Student: What is the target, and where does the binder sit?

Tutor: It is an SCP2 domain-containing protein from a Deltaproteobacteria bacterium, possibly just one domain of it. The site is a largely helical surface with neighbouring loops and the end of the chain. Every structure and effect on binding here is a computed estimate, not a measurement.

Student: The target sequence is: MAVESVKDVFESLIPGRLERKPELAGQINAKYKFDVAGDDGGTWVVDLTTEGGSVTAGDGEADCNINIEAEDLMAIISGELNGQMAFMTGKLKVTGDMMLAMKLGSILGG

The starting antibody Fv is: VH: QVQLVQSGAEVKKPGSSVKVSCKASGYNFIDYMINWVRQAPGQGLEWMGRVLPGSGLTDYAEKFKKRVTITADKSTSTAYMELSSLRSEDTAVYYCARESGRGGGFAYWGQGTLVTVSS VL: EIVLTQSPDFQSVTPKEKVTITCSANSAVDFLYWYQQKPDQSPKLWVHGTSNLASGVPSRFSGSGSGTDFTLTINSLEAEDAATYYCHHDDGLSVTFGGGTKVEIK

Folding the sequences together gives this model.
Amino acid sequence: MAVESVKDVFESLIPGRLERKPELAGQINAKYKFDVAGDDGGTWVVDLTTEGGSVTAGDGEADCNINIEAEDLMAIISGELNGQMAFMTGKLKVTGDMMLAMKLGSILGG
Amino acid sequence: QVQLVQSGAEVKKPGSSVKVSCKASGYNFIDYMINWVRQAPGQGLEWMGRVLPGSGLTDYAEKFKKRVTITADKSTSTAYMELSSLRSEDTAVYYCARESGRGGGFAYWGQGTLVTVSS
Amino acid sequence: EIVLTQSPDFQSVTPKEKVTITCSANSAVDFLYWYQQKPDQSPKLWVHGTSNLASGVPSRFSGSGSGTDFTLTINSLEAEDAATYYCHHDDGLSVTFGGGTKVEIK
């Protein structure tokens, strides 16, 4: 779609998904922290512990911490790279609750 | 070359359990999930659950959650699916499948194991 | 839970004619997968990521769609295409297959 940057993913795509699928937050009920490396990278917390969830720029506490290159994140968004495969092949590096990483397709696209 | 080789056909009585094995070769066993999918005669595909062999993490379909156990033995590169309290409607071919590399989907499938449940 | 409904359940089609198979989801999905299965064989991954043909799949096949509506198309049916086709969704929360569409040569 028209998601062209890492910032668009966290400021537009994910929030829009949470609005269209309000039940998603309750189904996961956890916090993810994304540390995105590369140009246009940054840190965001996706908080699915509150009704409807939220996405906040910057550091914070999370149950599942994810490190990924910007290029790989955008490949997941486009469907070129499956999110679960990114986790299993190490392109998406995870610390914390690994079960939550298996659910990332529901947040990023699956 | 990736291969998934399953144990042979079984005939079981109602109320018993069956344990189907899936031996993987041609890749690093701990790096990819093994999924289990069954197909009753003349019916469609039904996902049962999966295991990530490196960690032992499992994810079960709600329908089977109380009766299925999926495990992996890293030392033999073998995954197992055990289904308990068998009923006649559990008669099916049971498949193991590995997810693909980059794009997702189940790219590699075992040959299937027919489990027949009859009194 | 995502439910995938395939249509039609069955098609008998003259060789060289076009085949269209649909898969409808009860809620939006990002990407859809297709499998081909012939009698007494394991399924084969046919299309991944909605529109990307798996290795070895002939170019007469195409996948398309978005949101809730997805299509697998065979633009000119060949004898070896007679099979049952399944759609599939896996986002880590919901893992489901459609009910299948059986395609036969008329």
């Amino acid at each position: 779609m028209a998601v062209e940057s890492v910032k668009d993913v966290f400021e537009s795509l994910i929030p829009g998904r949470l609005e269209r699928k309000p039940e998603l937050a309750g189904q996961i009920n956890a916090k993810y922290k994304f540390d995105v490396a590369g140009d246009d990278g940054g840190t965001w917390v996706v908080d699915l512990t509150t009704e409807g969830g939220s996405v906040t720029a910057g550091d914070g506490e999370a149950d599942c911490n994810i490190n990924i290159e910007a290029e790989d994140l955008m490949a997941i968004i486009s469907g070129e790279l499956n999110g679960q495969m990114a986790f299993m092949t190490g392109k998406l590096k995870v610390t914390g609750d690994m079960m939550l990483a298996m659910k990332l397709g529901s947040i990023l696209g699956g | 070359q990736v291969q998934l080789v399953q144990s042979g056909a079984e005939v079981k009585k109602p109320g018993s359990s069956v344990k189907v094995s899936c031996k993987a070769s041609g890749y690093n066993f701990i790096d990819y999930m093994i999924n289990w999918v069954r197909q009753a005669p003349g019916q469609g595909l039904e996902w049962m659950g999966r295991v990530l062999p490196g960690s032992g993490l499992t994810d079960y379909a709600e329908k089977f959650k109380k009766r299925v156990t999926i495990t992996a033995d890293k030392s033999t590169s073998t995954a197992y699916m055990e289904l308990s309290s068998l009923r006649s409607e559990d008669t099916a071919v049971y498949y193991c499948a590995r997810e693909s590399g980059r794009g997702g989907g189940f790219a590699y499938w075992g040959q299937g194991t027919l489990v027949t449940v009859s009194s | 839970e995502i439910v995938l409904t395939q249509s039609p359940d069955f098609q008998s089609v003259t060789p060289k004619e076009k085949v269209t198979i649909t898969c409808s989801a009860n809620s939006a999905v990002d990407f859809l997968y297709w499998y081909q299965q012939k009698p007494d064989q394991s399924p084969k991954l046919w299309v991944h990521g909605t529109s990307n043909l798996a290795s070895g799949v002939p170019s007469r096949f195409s996948g398309s769609g978005s949101g809730t509506d997805f299509t697998l198309t065979i633009n000119s049916l060949e004898a070896e295409d007679a099979a049952t086709y399944y759609c599939h969704h896996d986002d880590g929360l919901s893992v489901t297959f459609g009910g299948g569409t059986k395609v036969e040569i008329k």

Tutor: We number sequentially along each chain. H: and L: mark the binder's heavy and light chains, and unprefixed residues are the target's. Each design is compared with the working design, the best so far.

Student: Quick sanity check on L:D30E: gain, loss, or wash?

Tutor: A predicted loss. In CDR-L1, glutamate keeps aspartate's salt bridge to R17 and its contact with G109, but neighbouring L:F31 loses its backbone hydrogen bond to G110. The extra length may nudge the loop.

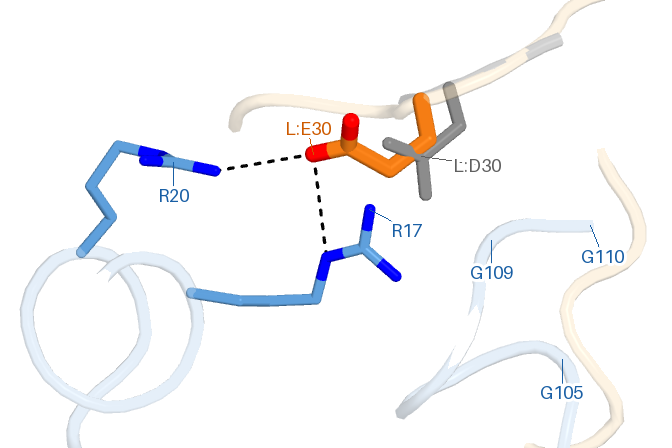
L:D30E near R17, G109 and G110, with the old side chain gray, the new one orange and target residues blue. Each close-up shows one of several predicted models, with close polar atoms joined by dashes; the text counts only contacts that most of the models share.

Student: After L:F31T, does binding go down?

Tutor: Yes, it is predicted to. Phenylalanine lies against S78, G79, G109 and G110, whereas threonine only hydrogen-bonds to the G110 backbone. Glycines leave backbone exposed, which a flat ring probably covers better.

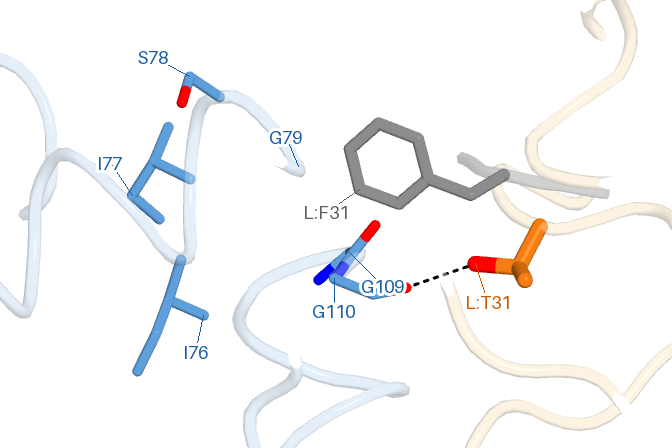
L:F31T beside S78, G79, G109 and G110.

Student: Is it correct that L:S27R outperforms the working design?

Tutor: No, it is predicted to underperform. This CDR-L1 serine only grazes K21. Arginine forms a salt bridge with E23, but L:D91 loses contact with G105, and the new charge pair apparently does not compensate.

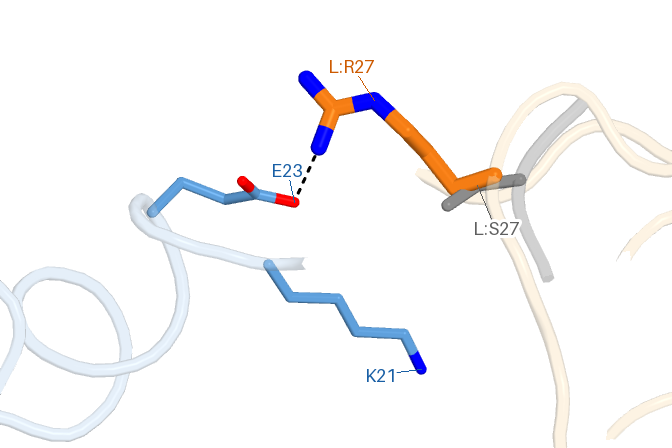
L:S27R with K21 and E23.

Student: Does H:G104R impair binding?

Tutor: Yes, predicted binding is much worse. This CDR-H3 glycine brushes N82 and M85. With arginine, the complex cannot be placed reliably, so the new contacts are unknown. There may be too little room.

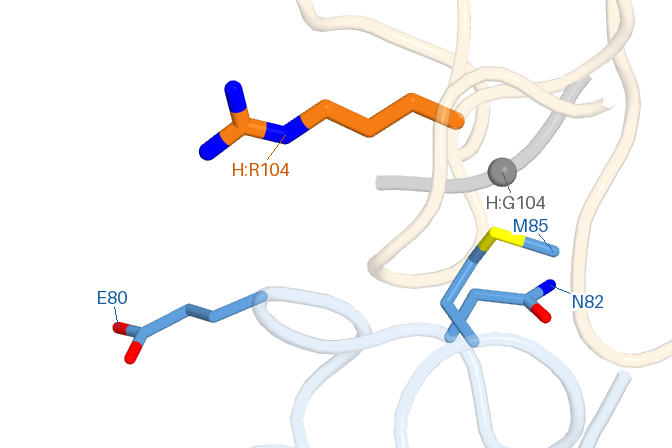
H:G104R laid onto the working design's pose, near E80, N82 and M85.

Student: H:L52V: gain, loss, or wash?

Tutor: A predicted gain, and it joins the working design. In CDR-H2, leucine touches F87 and M88, while valine touches M88 and M102. The shorter, branched side chain may nestle better between these flexible methionines.

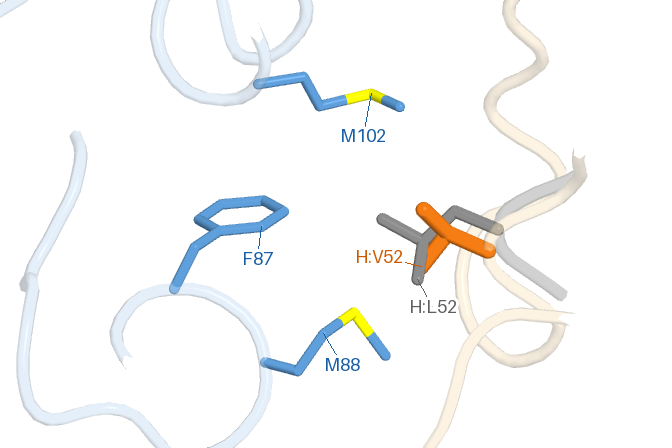
H:L52V among F87, M88 and M102.

Student: Does binding drop with L:D91E?

Tutor: Yes, sharply, in the prediction. This CDR-L3 aspartate rests against G105, S106 and G110, with backbone hydrogen bonds to the first two. Glutamate reaches K21 for a salt bridge but otherwise holds only S106. L:D30 also loses a hydrogen bond to G110, and L:L93 leaves Q27. The longer side chain seems to upset a close fit.

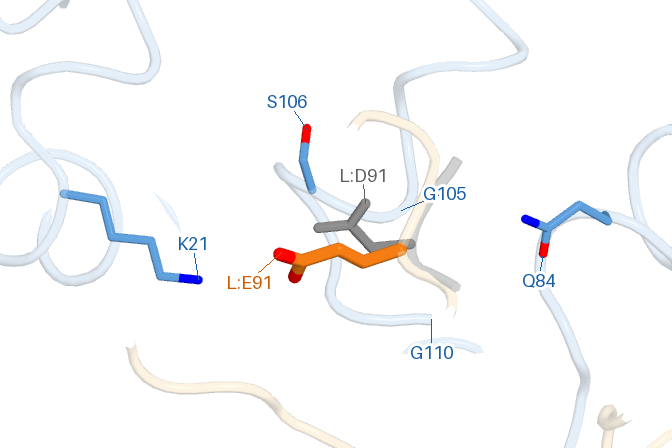
L:D91E with K21, G105, S106 and G110.

Student: Would it be fair to say H:G104H beats the working design?

Tutor: No, it is predicted to fall far behind. Glycine just skims N82, and histidine, like arginine, leaves no trustworthy pose. The loop may need glycine's small size or its backbone freedom.

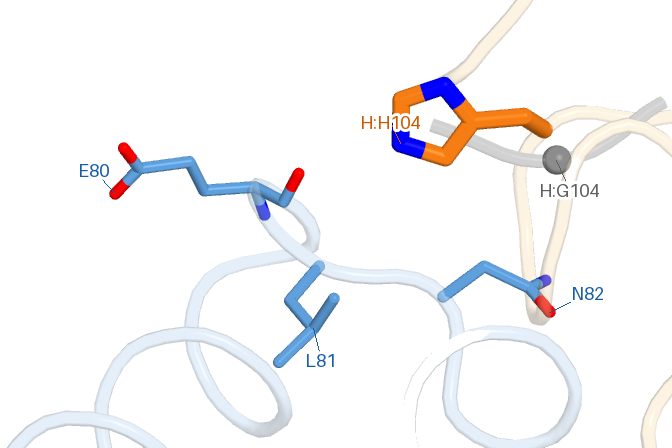
H:G104H laid onto the working design's pose, near E80, L81 and N82.

Student: Does H:G103K, next door, impair binding?

Tutor: No, it improves predicted binding and is carried forward. Glycine hardly reaches E80 and N82. Lysine lies against E80 and forms a salt bridge with it, while H:R102 gains a hydrogen bond to the E80 backbone. The charge pairing or a better-seated loop could be responsible.

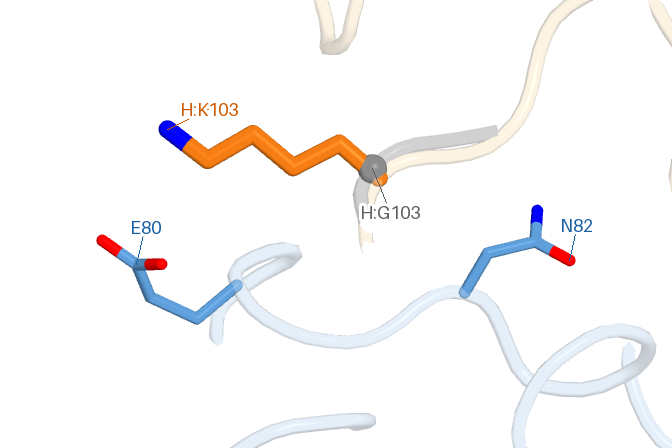
H:G103K beside E80 and N82.

Student: Is L:F31Y a gain, a loss, or a wash?

Tutor: A predicted loss. Tyrosine keeps the contact and backbone bond with G110 but gives up S78, G79 and G109, and new contacts between L:D30 and G110 do not make up for it. The hydroxyl may keep the ring from settling.

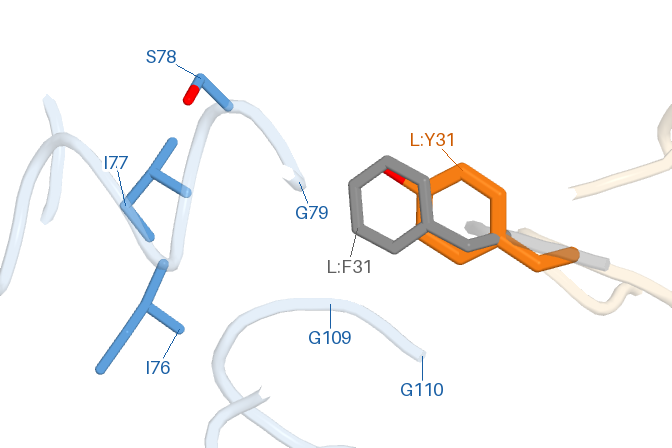
L:F31Y near S78, G79, G109 and G110.

Student: With L:F31G, does binding fall?

Tutor: Yes, in the prediction. Without the ring, this position has no lasting contact with the target, and both L:D30 and L:D91 lose interactions with G110. Phenylalanine seems to help hold the end of the target chain.

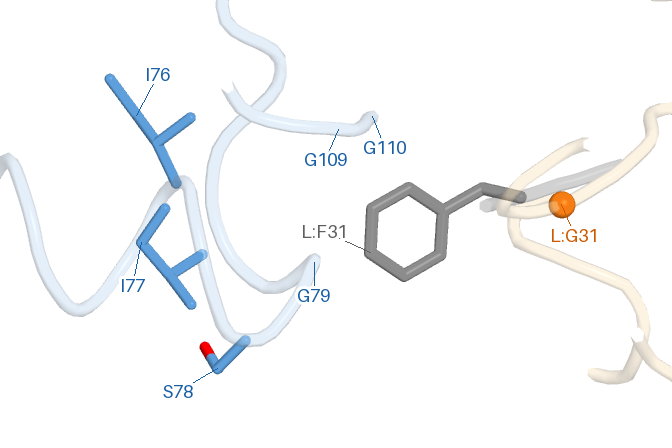
L:F31G near S78, G79, G109 and G110.

Student: Is it correct that H:K103S outperforms the working design?

Tutor: No, predicted performance is on par, and lysine stays. Serine only brushes E80 and N82, losing both the salt bridge and the H:R102 bond to E80. So those bonds look dispensable. Perhaps simply replacing glycine steadies the loop, though the contacts do not settle that.

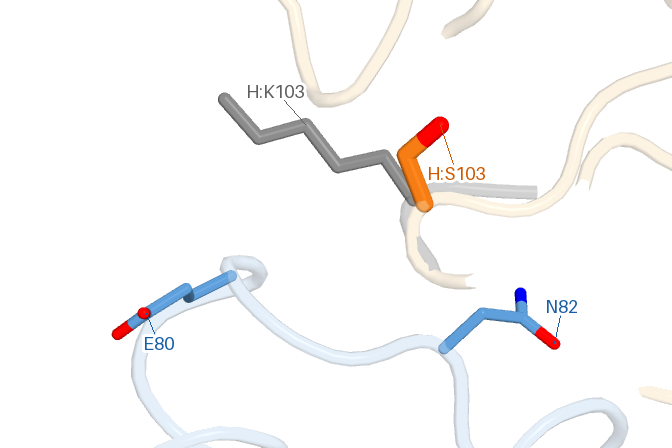
H:K103S beside E80 and N82.

Student: Does H:Y32N impair binding?

Tutor: No, predicted binding is left about intact, and tyrosine stays. In CDR-H1 its ring leans on M85, whereas asparagine only grazes M85 and M88. Meanwhile L:D30 gains contacts with G110. Either these offset the loss or the ring contributes little.

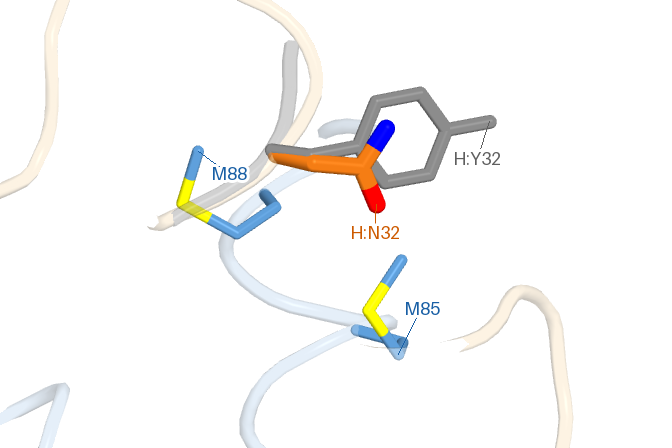
H:Y32N with M85 and M88.

Student: Quick check on L:A28S: gain, loss, or wash?

Tutor: A predicted wash, so alanine stays. Both residues hydrogen-bond to K21 through their backbone, which probably explains why adding a hydroxyl matters little.

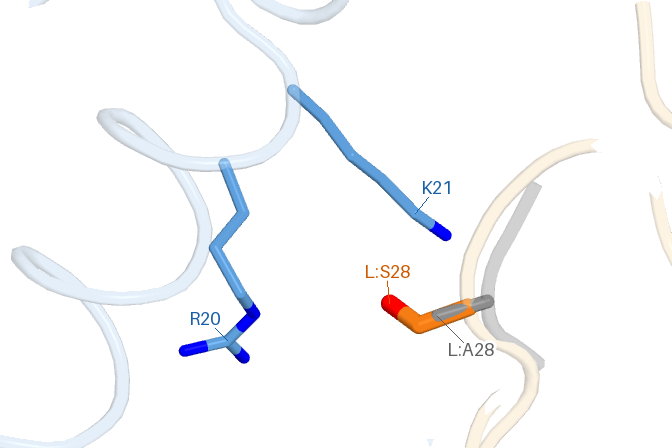
L:A28S beside R20 and K21.

Student: After H:D59W, does binding go down?

Tutor: Yes, by a large predicted margin. This CDR-H2 aspartate scarcely meets M102, while tryptophan presses on M99 and the target's K103. The added contacts do not explain the drop, though bulk or the lost negative charge might.

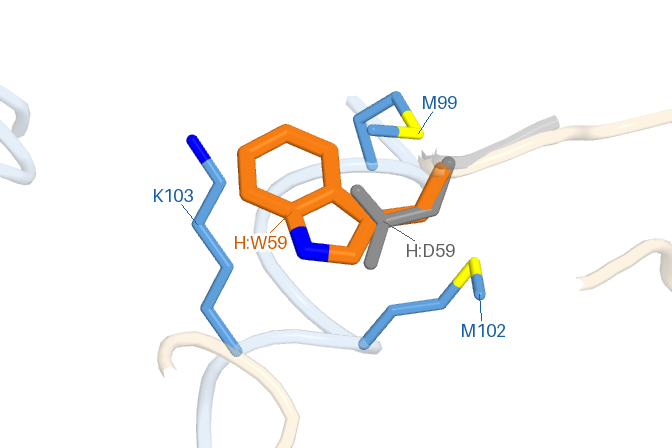
H:D59W near the target's M99, M102 and K103.

Student: Can we say L:D91S outperforms the working design?

Tutor: No, it is predicted to underperform. Serine keeps both backbone bonds but rests only against S106, giving up G105 and G110. L:D30 picks up G110, and L:L93 shifts from Q27 to I28. With glutamate also worse, aspartate's particular size and shape seem to matter.

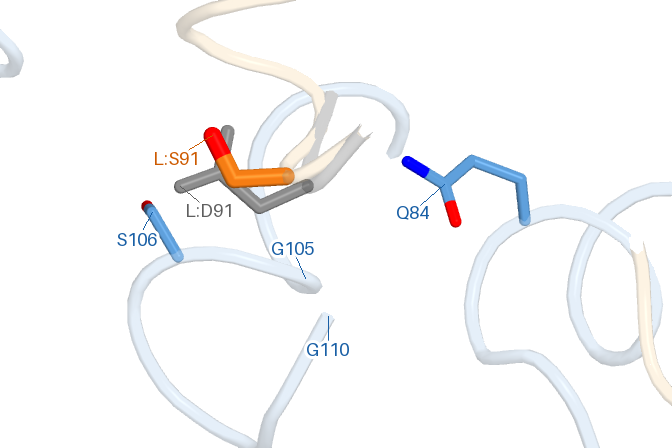
L:D91S with G105, S106 and G110.

Student: Does L:L93V impair binding?

Tutor: Yes, predicted binding is impaired. In CDR-L3, valine keeps leucine's contacts with the target's Q27, K103 and S106, and adds I28. However, H:L57 loses M102 and L:D91 loses G110, so the shorter side chain may shift how the whole binder sits.

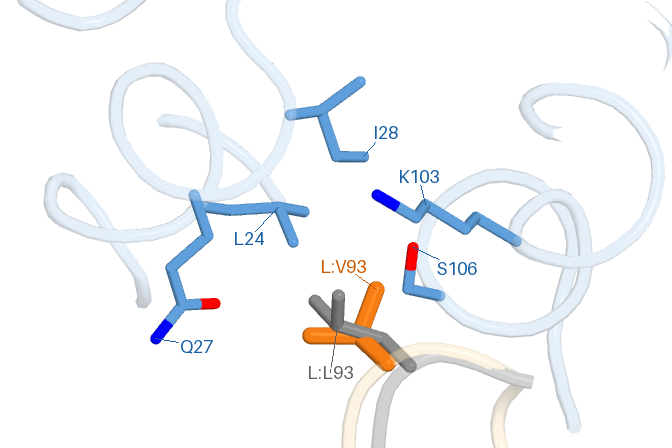
L:L93V among the target's Q27, I28, K103 and S106.

Student: And L:D91P: gain, loss, or wash?

Tutor: A large predicted loss. The backbone bonds to G105 and S106 survive, but aspartate's packing disappears. L:F31 loses hold of G110, which L:D30 and L:H89 now engage, and L:D90 loses its hydrogen bond to Q84. Proline's rigid ring probably reshapes the loop.

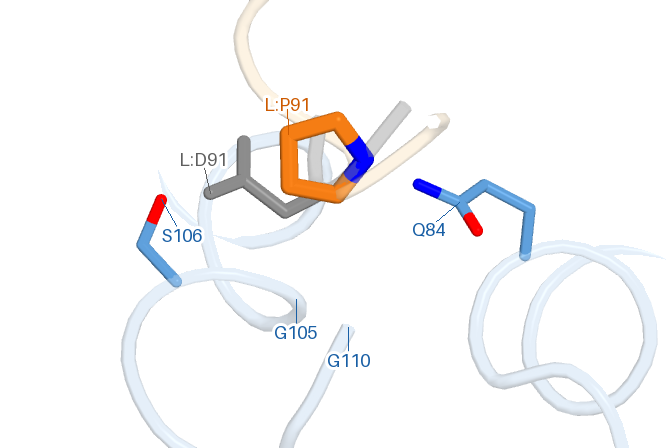
L:D91P with Q84, G105, S106 and G110.

Student: Which design is best overall?

Tutor: The one carrying H:L52V and H:G103K. It is predicted to bind far better than the start, with moderate confidence in the modelled interface.

Its sequence is: VH: QVQLVQSGAEVKKPGSSVKVSCKASGYNFIDYMINWVRQAPGQGLEWMGRVVPGSGLTDYAEKFKKRVTITADKSTSTAYMELSSLRSEDTAVYYCARESGRKGGFAYWGQGTLVTVSS VL: EIVLTQSPDFQSVTPKEKVTITCSANSAVDFLYWYQQKPDQSPKLWVHGTSNLASGVPSRFSGSGSGTDFTLTINSLEAEDAATYYCHHDDGLSVTFGGGTKVEIK

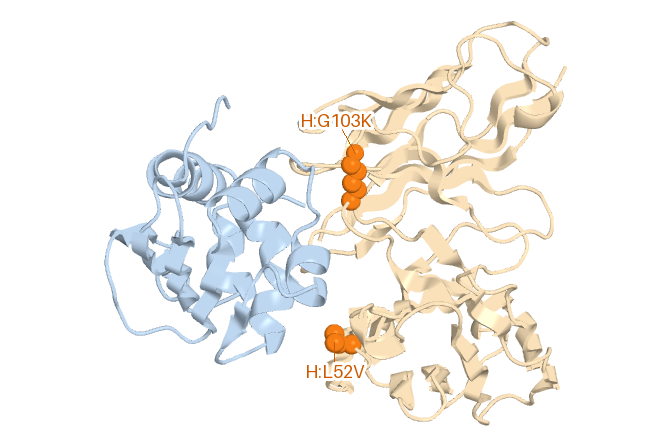
The whole final complex, with the target pale blue, the binder pale orange and side chains that differ from the start as orange spheres.

Student: So what does this target want from a binder?

Tutor: The predictions favor nonpolar side chains on its methionine-rich patch: compact valine at H:52 against M88 and M102, alongside H:M33 and H:L57, which go unvaried here. Near E80, lysine or serine at H:103 does the job, while H:104 is best left as glycine.

Around the end of the target chain, they favor phenylalanine at L:31 across S78, G79, G109 and G110, aspartate at L:30 for R17, aspartate at L:91 against G105 and S106, and leucine at L:93. H:32 and L:28 tolerate the swaps tried.

They disfavor bulk at H:104 and H:59, lengthening either light-chain aspartate, and proline at L:91. New salt bridges from L:27 or L:91 come with weaker predicted binding, so an added contact is worth little if it unsettles the existing fit.